Engineer: The target is a glutaredoxin domain-containing protein from Bacillaceae, with this sequence: MIMNTKVVIYTAEGCSFCIKQKEWLDNHSIEYKEKKVEFEKNRQELLEKKVLGVPYTIIKIEDEPNEITVAGFKLNKLESLLLED

The starting minibinder is: SPDEYLAHFTAKELKIFIELMEKEIKRLEKSGEDPEALEEHKFYYEVAKERLPKVEKEEAANS

Here is the predicted structure of the unmutated complex.
């Protein structure tokens, strides 16, 4: 079921790939929560996760025990994770 | 870009990021498997190293 998937994307102001990824998600009617690195809490979360840049995407599928992470702008991987059966 | 990502980092956060970059760069150099990732990490590392003294000066001026 599509409604069992939660998407979080970490972004930064002026990040062109972040903009492109959000546009891609919108075009495919995929709901997501945006976490902007302008906020200290979000930067601290990314440092804790040892993340090197944005966009950074966390995908939680309800029946999946572990979150799936996607570092960077990788549309082919997002298609595989979010649009394919 | 690294400038956009790092723009709001404090000096403390930049020091942590630099340490993380150094470790990952060493790993990527040892493996040799992903030259594009290595160059991207080096780019972020250099930008962070350049920003750190500027941010330290700004924070000292505002304390």

Analyst: All structures and outcomes here come from computation, not experiment.

Engineer: What does Phe9Thr do in the binder?

Analyst: It makes a much poorer predicted binder. Phe9 sits in a loop and rests against the target's Arg43 and Leu47. With threonine the complex cannot be modelled reliably, perhaps because a short, polar side chain cannot cover that surface.

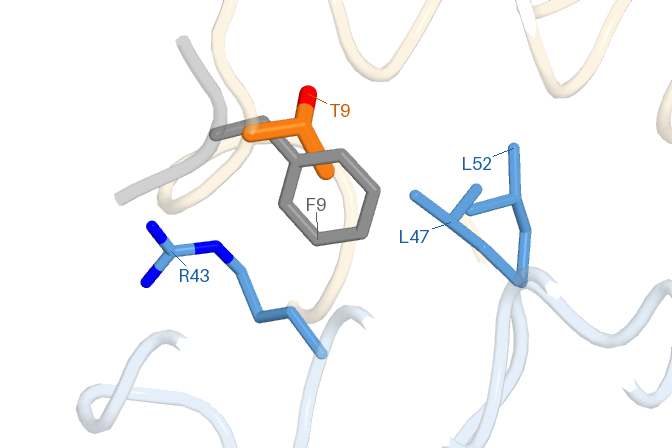
Phe9Thr near target Arg43, Leu47 and Leu52, with the old side chain gray, the new one orange and target residues blue. In every panel, a dashed line is a polar contact in that particular model; the discussion ignores those that don't recur across predictions.

Engineer: And Phe9Asp?

Analyst: This too is a far poorer predicted binder, with no dependable placement. Aspartate might pair with target Arg43, but that apparently cannot replace the ring's nonpolar contact.

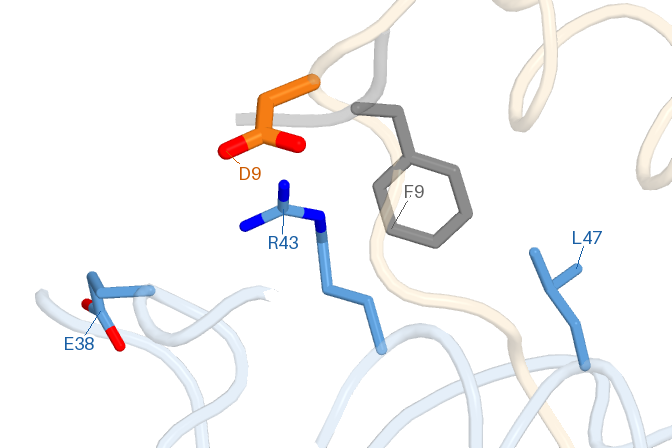
Phe9Asp, laid onto the earlier design's pose, near target Glu38, Arg43 and Leu47.

Engineer: How about Tyr5Trp+Met21Phe?

Analyst: The pair gives a poorer predicted binder. Tyr5, in the first helix, touches target Val37, Leu46, Leu52, Gly53 and Val54 and hydrogen-bonds to the Val51 backbone. Tryptophan loses that bond and Leu52. Phe21, in the second helix, meets Leu52 as methionine does, but binder Phe17 loses it. Either larger ring could be responsible.

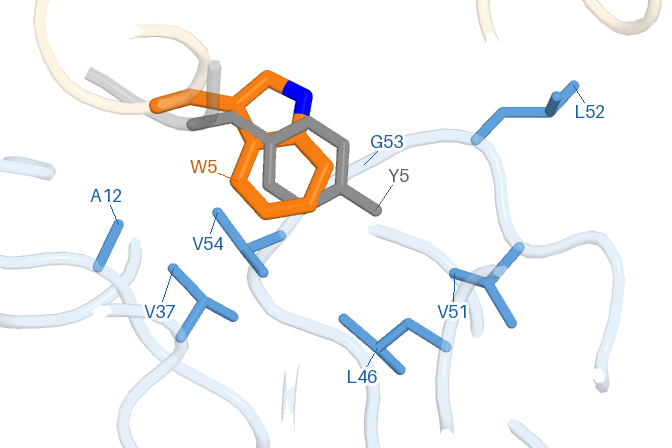
Tyr5Trp among target Val37, Leu46 and Val51 through Val54.

Engineer: What about Tyr5Leu?

Analyst: That is a better predicted binder and becomes the working design. Leucine keeps target Val37, Leu46 and Gly53, giving up Leu52, Val54 and the hydrogen bond. Meanwhile binder Ser1 forms a backbone hydrogen bond with Val54, Pro2 reaches Leu52, and Glu4 shifts from target Gly14 to Cys15. This largely nonpolar patch seems not to need tyrosine's hydroxyl.

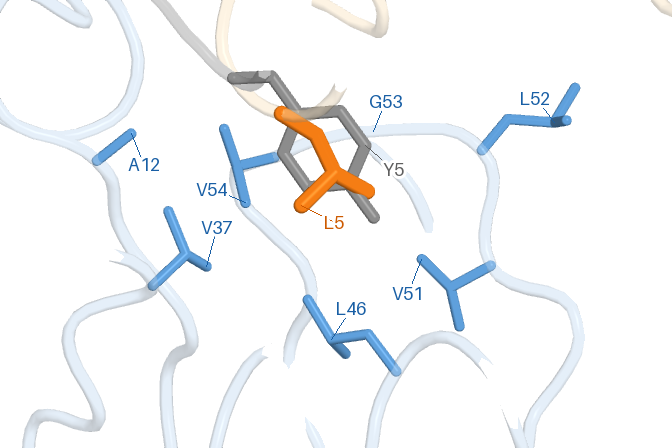
Tyr5Leu among target Val37, Leu46 and Val51 through Val54.

Engineer: What happens with Leu5Phe+Leu20Gln?

Analyst: The result is a better predicted binder, and both replacements enter the working design. Phe5 trades target Val37 for Leu52 and Val54. Gln20, in the second helix, keeps leucine's contact with target Lys50 and replaces nonpolar contact with Leu47 by a hydrogen bond to its backbone. Binder Tyr44 gains Leu52 and His8 gains Arg43, while the recent Ser1, Pro2 and Glu4 changes reverse. The credit cannot be divided.

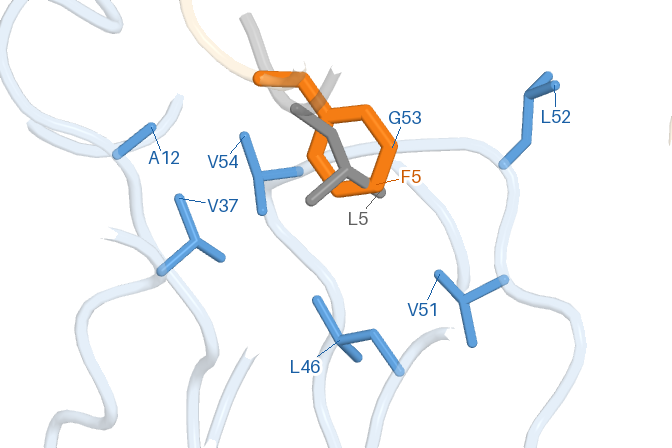
Leu5Phe among target Val37, Leu46 and Val51 through Val54.

Engineer: And Glu40Asn, in the binder's third helix?

Analyst: It is about as good a predicted binder, so the working design stays. Glutamate lies against target Leu52, which the shorter asparagine only grazes. Neither that contact nor the charge appears to matter much.

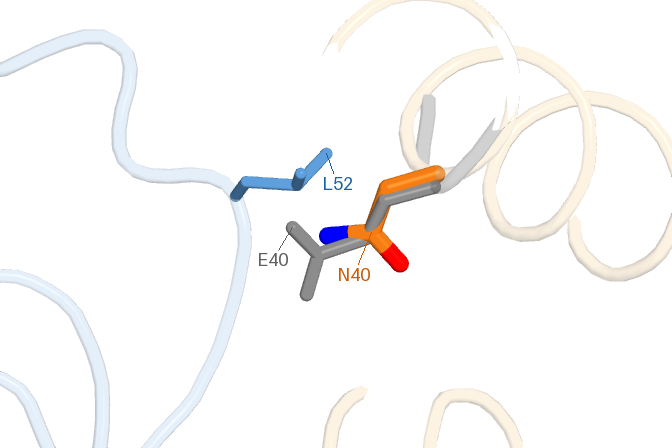
Binder Glu40Asn beside target Leu52.

Engineer: How does Glu4Arg+Phe5Trp fare?

Analyst: It is a poorer predicted binder. Arg4, in the first helix, keeps target Gly14 and adds Cys15. Trp5 adds Val37 and a hydrogen bond to the Leu52 backbone, while binder Tyr44 loses Gly53. These mostly added contacts do not explain the decline, and the charge reversal cannot be separated from the bigger ring.

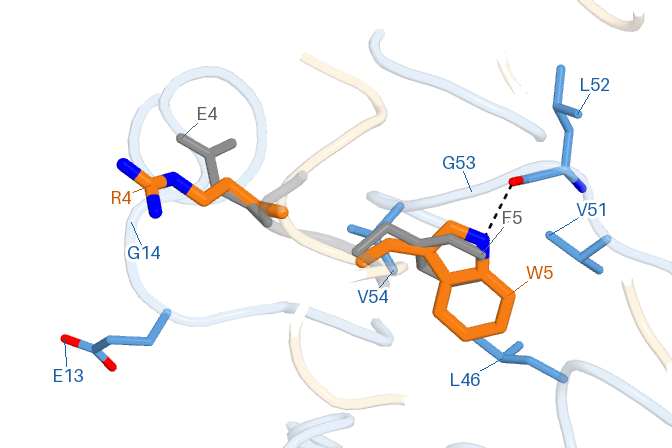
Phe5Trp and Glu4Arg near target Glu13, Gly14, Leu46 and Val51 through Val54.

Engineer: What about Phe9Val+Glu13His in the binder?

Analyst: A much poorer predicted binder results, and its position on the target is uncertain. Binder Glu13, in the second helix, normally lies against target Arg43 and Leu47, forming a salt bridge with Arg43 and a hydrogen bond with Gln44. Histidine removes its negative charge while valine removes the neighbouring ring, and either loss might suffice.

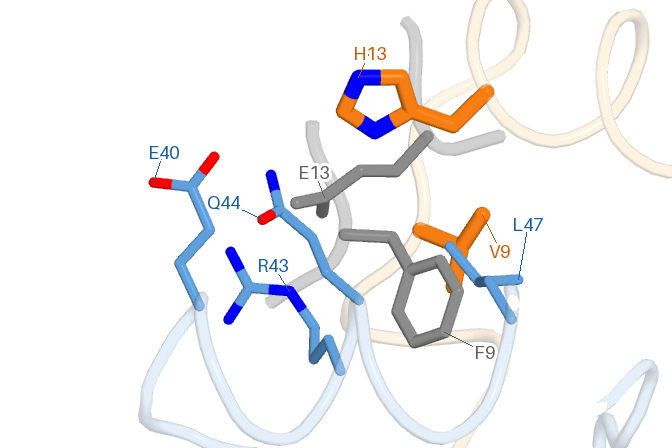
Binder Glu13His and Phe9Val near target Glu40, Arg43, Gln44 and Leu47.

Engineer: And Glu4Leu+His41Leu?

Analyst: Together they make a poorer predicted binder. Leu4 still touches target Gly14, and Leu41, in the third helix, still touches Leu52. However, binder Glu40 loses Leu52 and Tyr44 loses Gly53. The third helix may sit less well, though neither replacement is isolated.

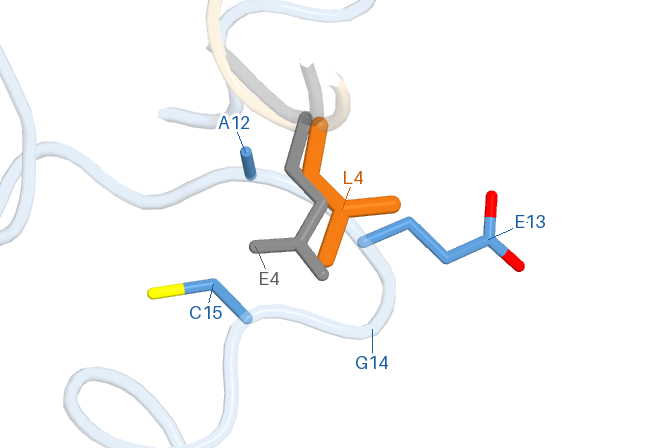
Glu4Leu beside target Ala12 through Cys15.

Engineer: What comes of Phe9Met+Gln20Met?

Analyst: This variant is a poorer predicted binder. Met9 only brushes target Arg43 and Leu47, and Met20 keeps Lys50 but cannot hydrogen-bond to the Leu47 backbone. Binder Ser1 regains its bond to Val54, while Phe5 loses Val54 and Tyr44 loses Leu52. Given the earlier results at position 9, the missing ring is a plausible cause.

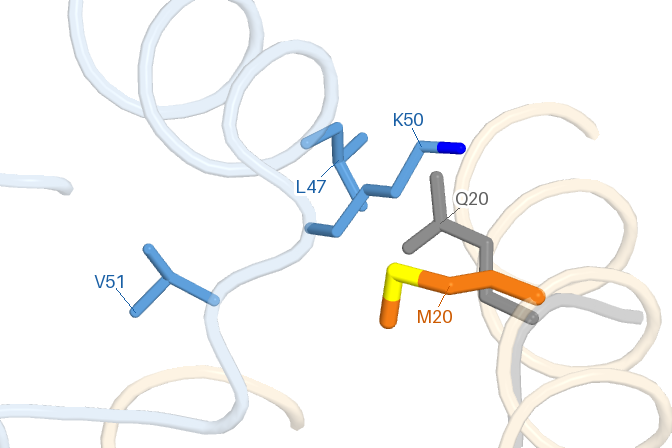
Gln20Met beside target Leu47, Lys50 and Val51.

Engineer: What does binder Glu13Gly do?

Analyst: It yields a far poorer predicted binder, with no trustworthy model of the complex. Glycine has no side chain to reach target Arg43, Gln44 or Leu47, and it tends to destabilize helices. Glutamate therefore seems valuable here despite the like charge of target Glu40 nearby.

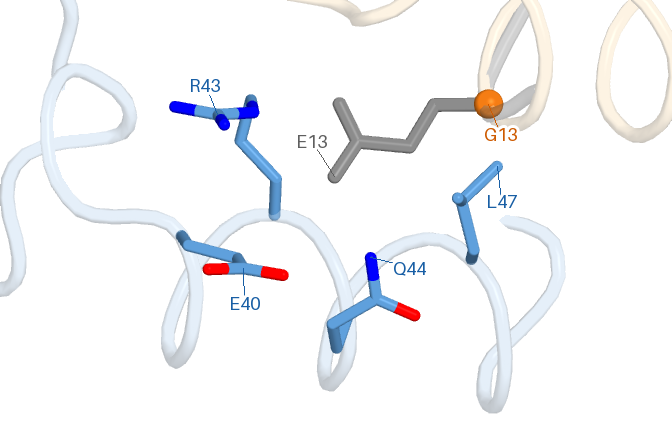
Binder Glu13Gly, laid onto the earlier design's pose, near target Glu40, Arg43, Gln44 and Leu47.

Engineer: How about Phe9Tyr+Phe17Met?

Analyst: That combination is a poorer predicted binder. Tyr9 retains target Arg43 and Leu47. Phe17, in the second helix, spans Leu47 and Leu52, whereas methionine reaches only Leu47. Binder His8 also trades side-chain contact with Arg43 for Val37, and Tyr44 loses Gly53. Breaking the span between the leucines may be the cost, but the new hydroxyl could contribute.

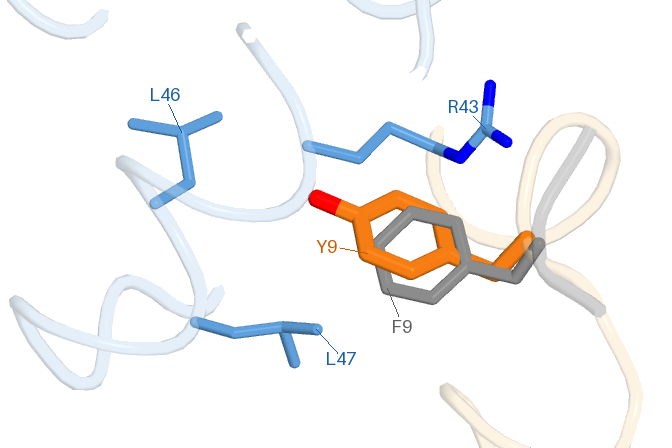
Phe9Tyr beside target Arg43, Leu46 and Leu47.

Engineer: And His8Ser+Gln20Glu?

Analyst: The outcome is a much poorer predicted binder. In the binder's loop, Ser8 keeps histidine's contact and backbone hydrogen bond with target Arg43 and gains a bond to the Val37 backbone, but loses Glu38. Glu20 stays against Lys50 without bonding to Leu47. A carboxylate cannot donate a hydrogen bond to a backbone carbonyl and may be unwelcome there, though losing the histidine ring could matter as much.

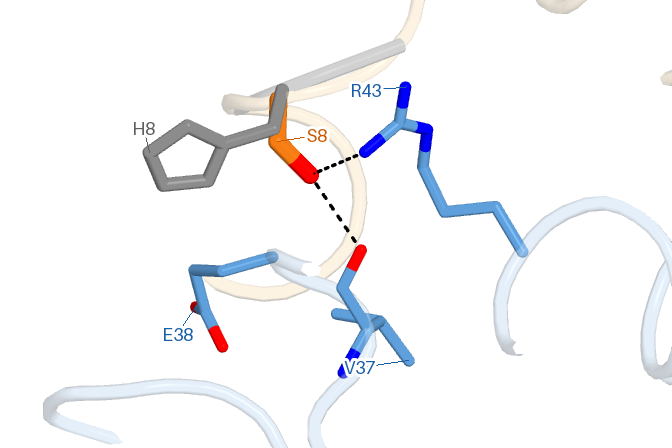
His8Ser beside target Val37, Glu38 and Arg43.

Engineer: What about Phe9Ile?

Analyst: Isoleucine makes a poorer predicted binder. It holds target Leu47 but misses Arg43. Binder His8 also loses its packing with Arg43 and Gln20 its bond to Leu47, despite gains for Ser1 and Phe5 at Val54 and Val37. Hydrophobicity alone seems insufficient, and a flat ring probably covers the arginine better.

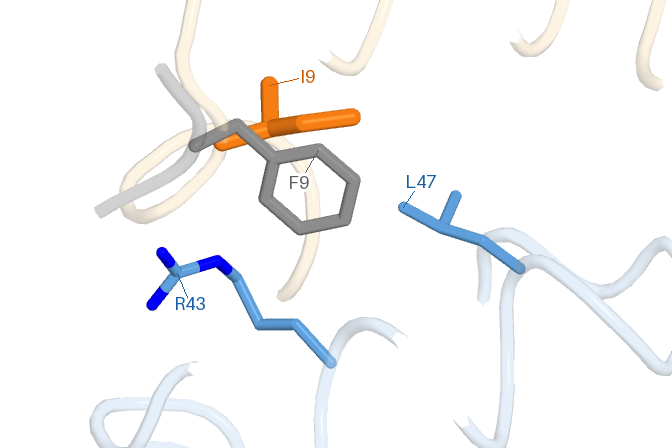
Phe9Ile beside target Arg43 and Leu47.

Engineer: How does Phe5Leu+Gln20Met compare?

Analyst: It is neither a clearly better nor a clearly poorer predicted binder, and is not carried forward. Leu5 exchanges target Val54 for Val37, and Met20 keeps Lys50 without the Leu47 bond. Binder Ser1 and Pro2 regain Val54 and Leu52, while Tyr44 loses Leu52. Those shifts may balance out, so glutamine's hydrogen bond looks dispensable in this combination.

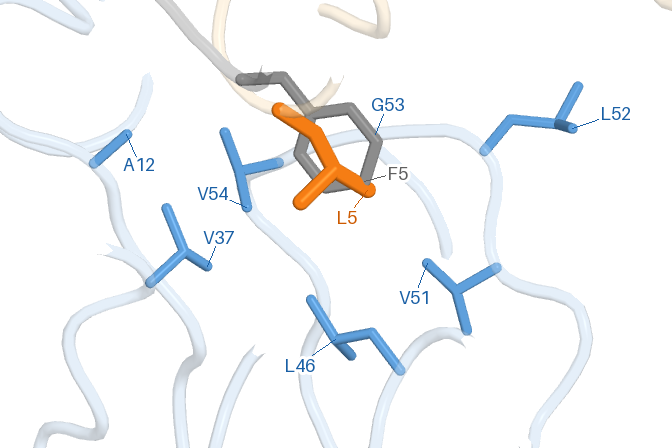
Phe5Leu among target Val37, Leu46 and Val51 through Val54.

Engineer: And Ile16Tyr, in the second helix?

Analyst: That gives a far poorer predicted binder. Isoleucine only skims target Leu47. Tyrosine makes fuller contact, but binder Gln20, a helical turn away, loses both Leu47 and Lys50. The bulky ring probably crowds this edge of the interface.

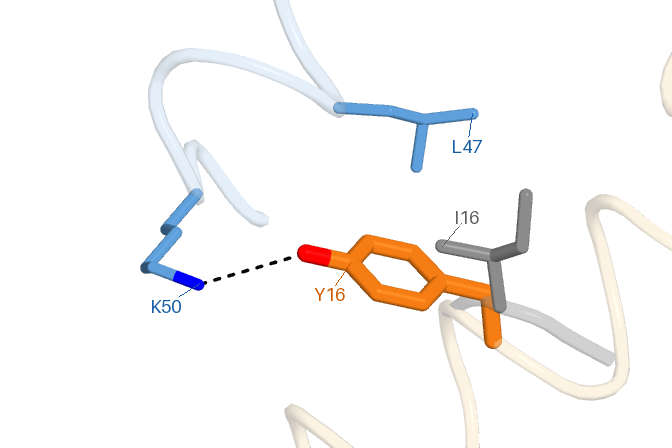
Ile16Tyr beside target Leu47 and Lys50.

Engineer: What does Met21Val do?

Analyst: It is a much better predicted binder and becomes the working design. Methionine rests against target Leu52, which valine hardly reaches. Binder Phe5 gains Val37, while His8 loses its packing with Arg43 but keeps the backbone bond. A smaller side chain may let the binder settle around Leu52, but the contacts do not explain so large a gain.

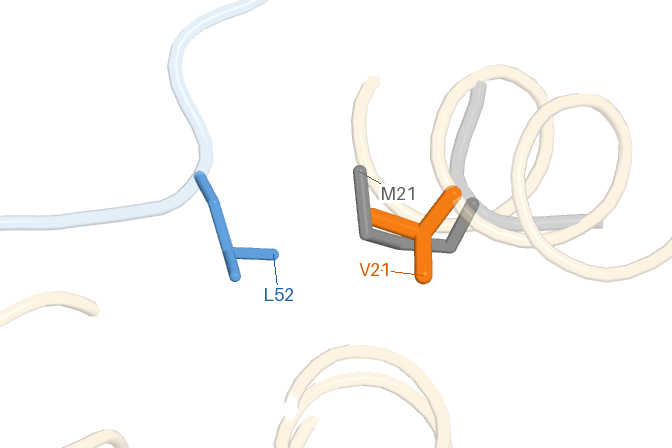
Met21Val beside target Leu52.

Engineer: Which design comes out best overall?

Analyst: The one carrying Tyr5Phe+Leu20Gln+Met21Val, a far better predicted binder than the start, with a confidently modelled interface: SPDEFLAHFTAKELKIFIEQVEKEIKRLEKSGEDPEALEEHKFYYEVAKERLPKVEKEEAANS

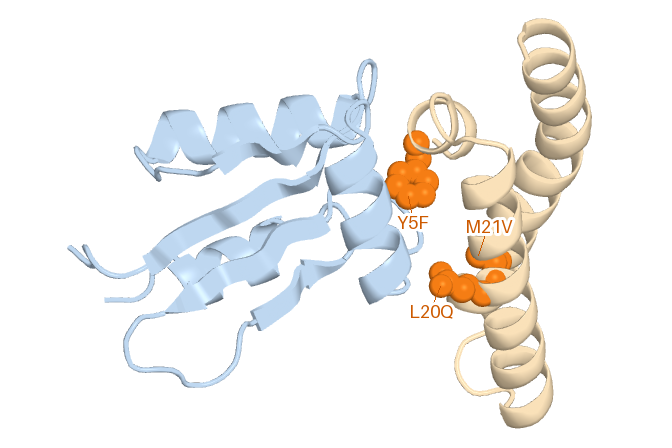
The final complex, with the target pale blue, the binder pale orange and side chains that differ from the start as orange spheres.

Engineer: So what does this target want from a binder?

Analyst: The predictions favor nonpolar cover for target Leu46, Leu47 and the Leu52 loop, together with an acidic partner for Arg43. Binder Phe9 and Glu13 serve Arg43 and Leu47, and every variant altering either fares worse. Position 5 suits phenylalanine or leucine, position 21 favors compact valine, and position 20 accepts glutamine or, alongside Leu5, methionine. Binder position 40 tolerates asparagine.

The predictions argue against small or nonaromatic residues at 9, glycine at 13 and a bulky ring at 16. On weaker evidence, from paired replacements only, they disfavor tryptophan at 5 and glutamate at 20, and favor keeping Glu4, His8, His41 and the Phe17 ring that spans target Leu47 and Leu52.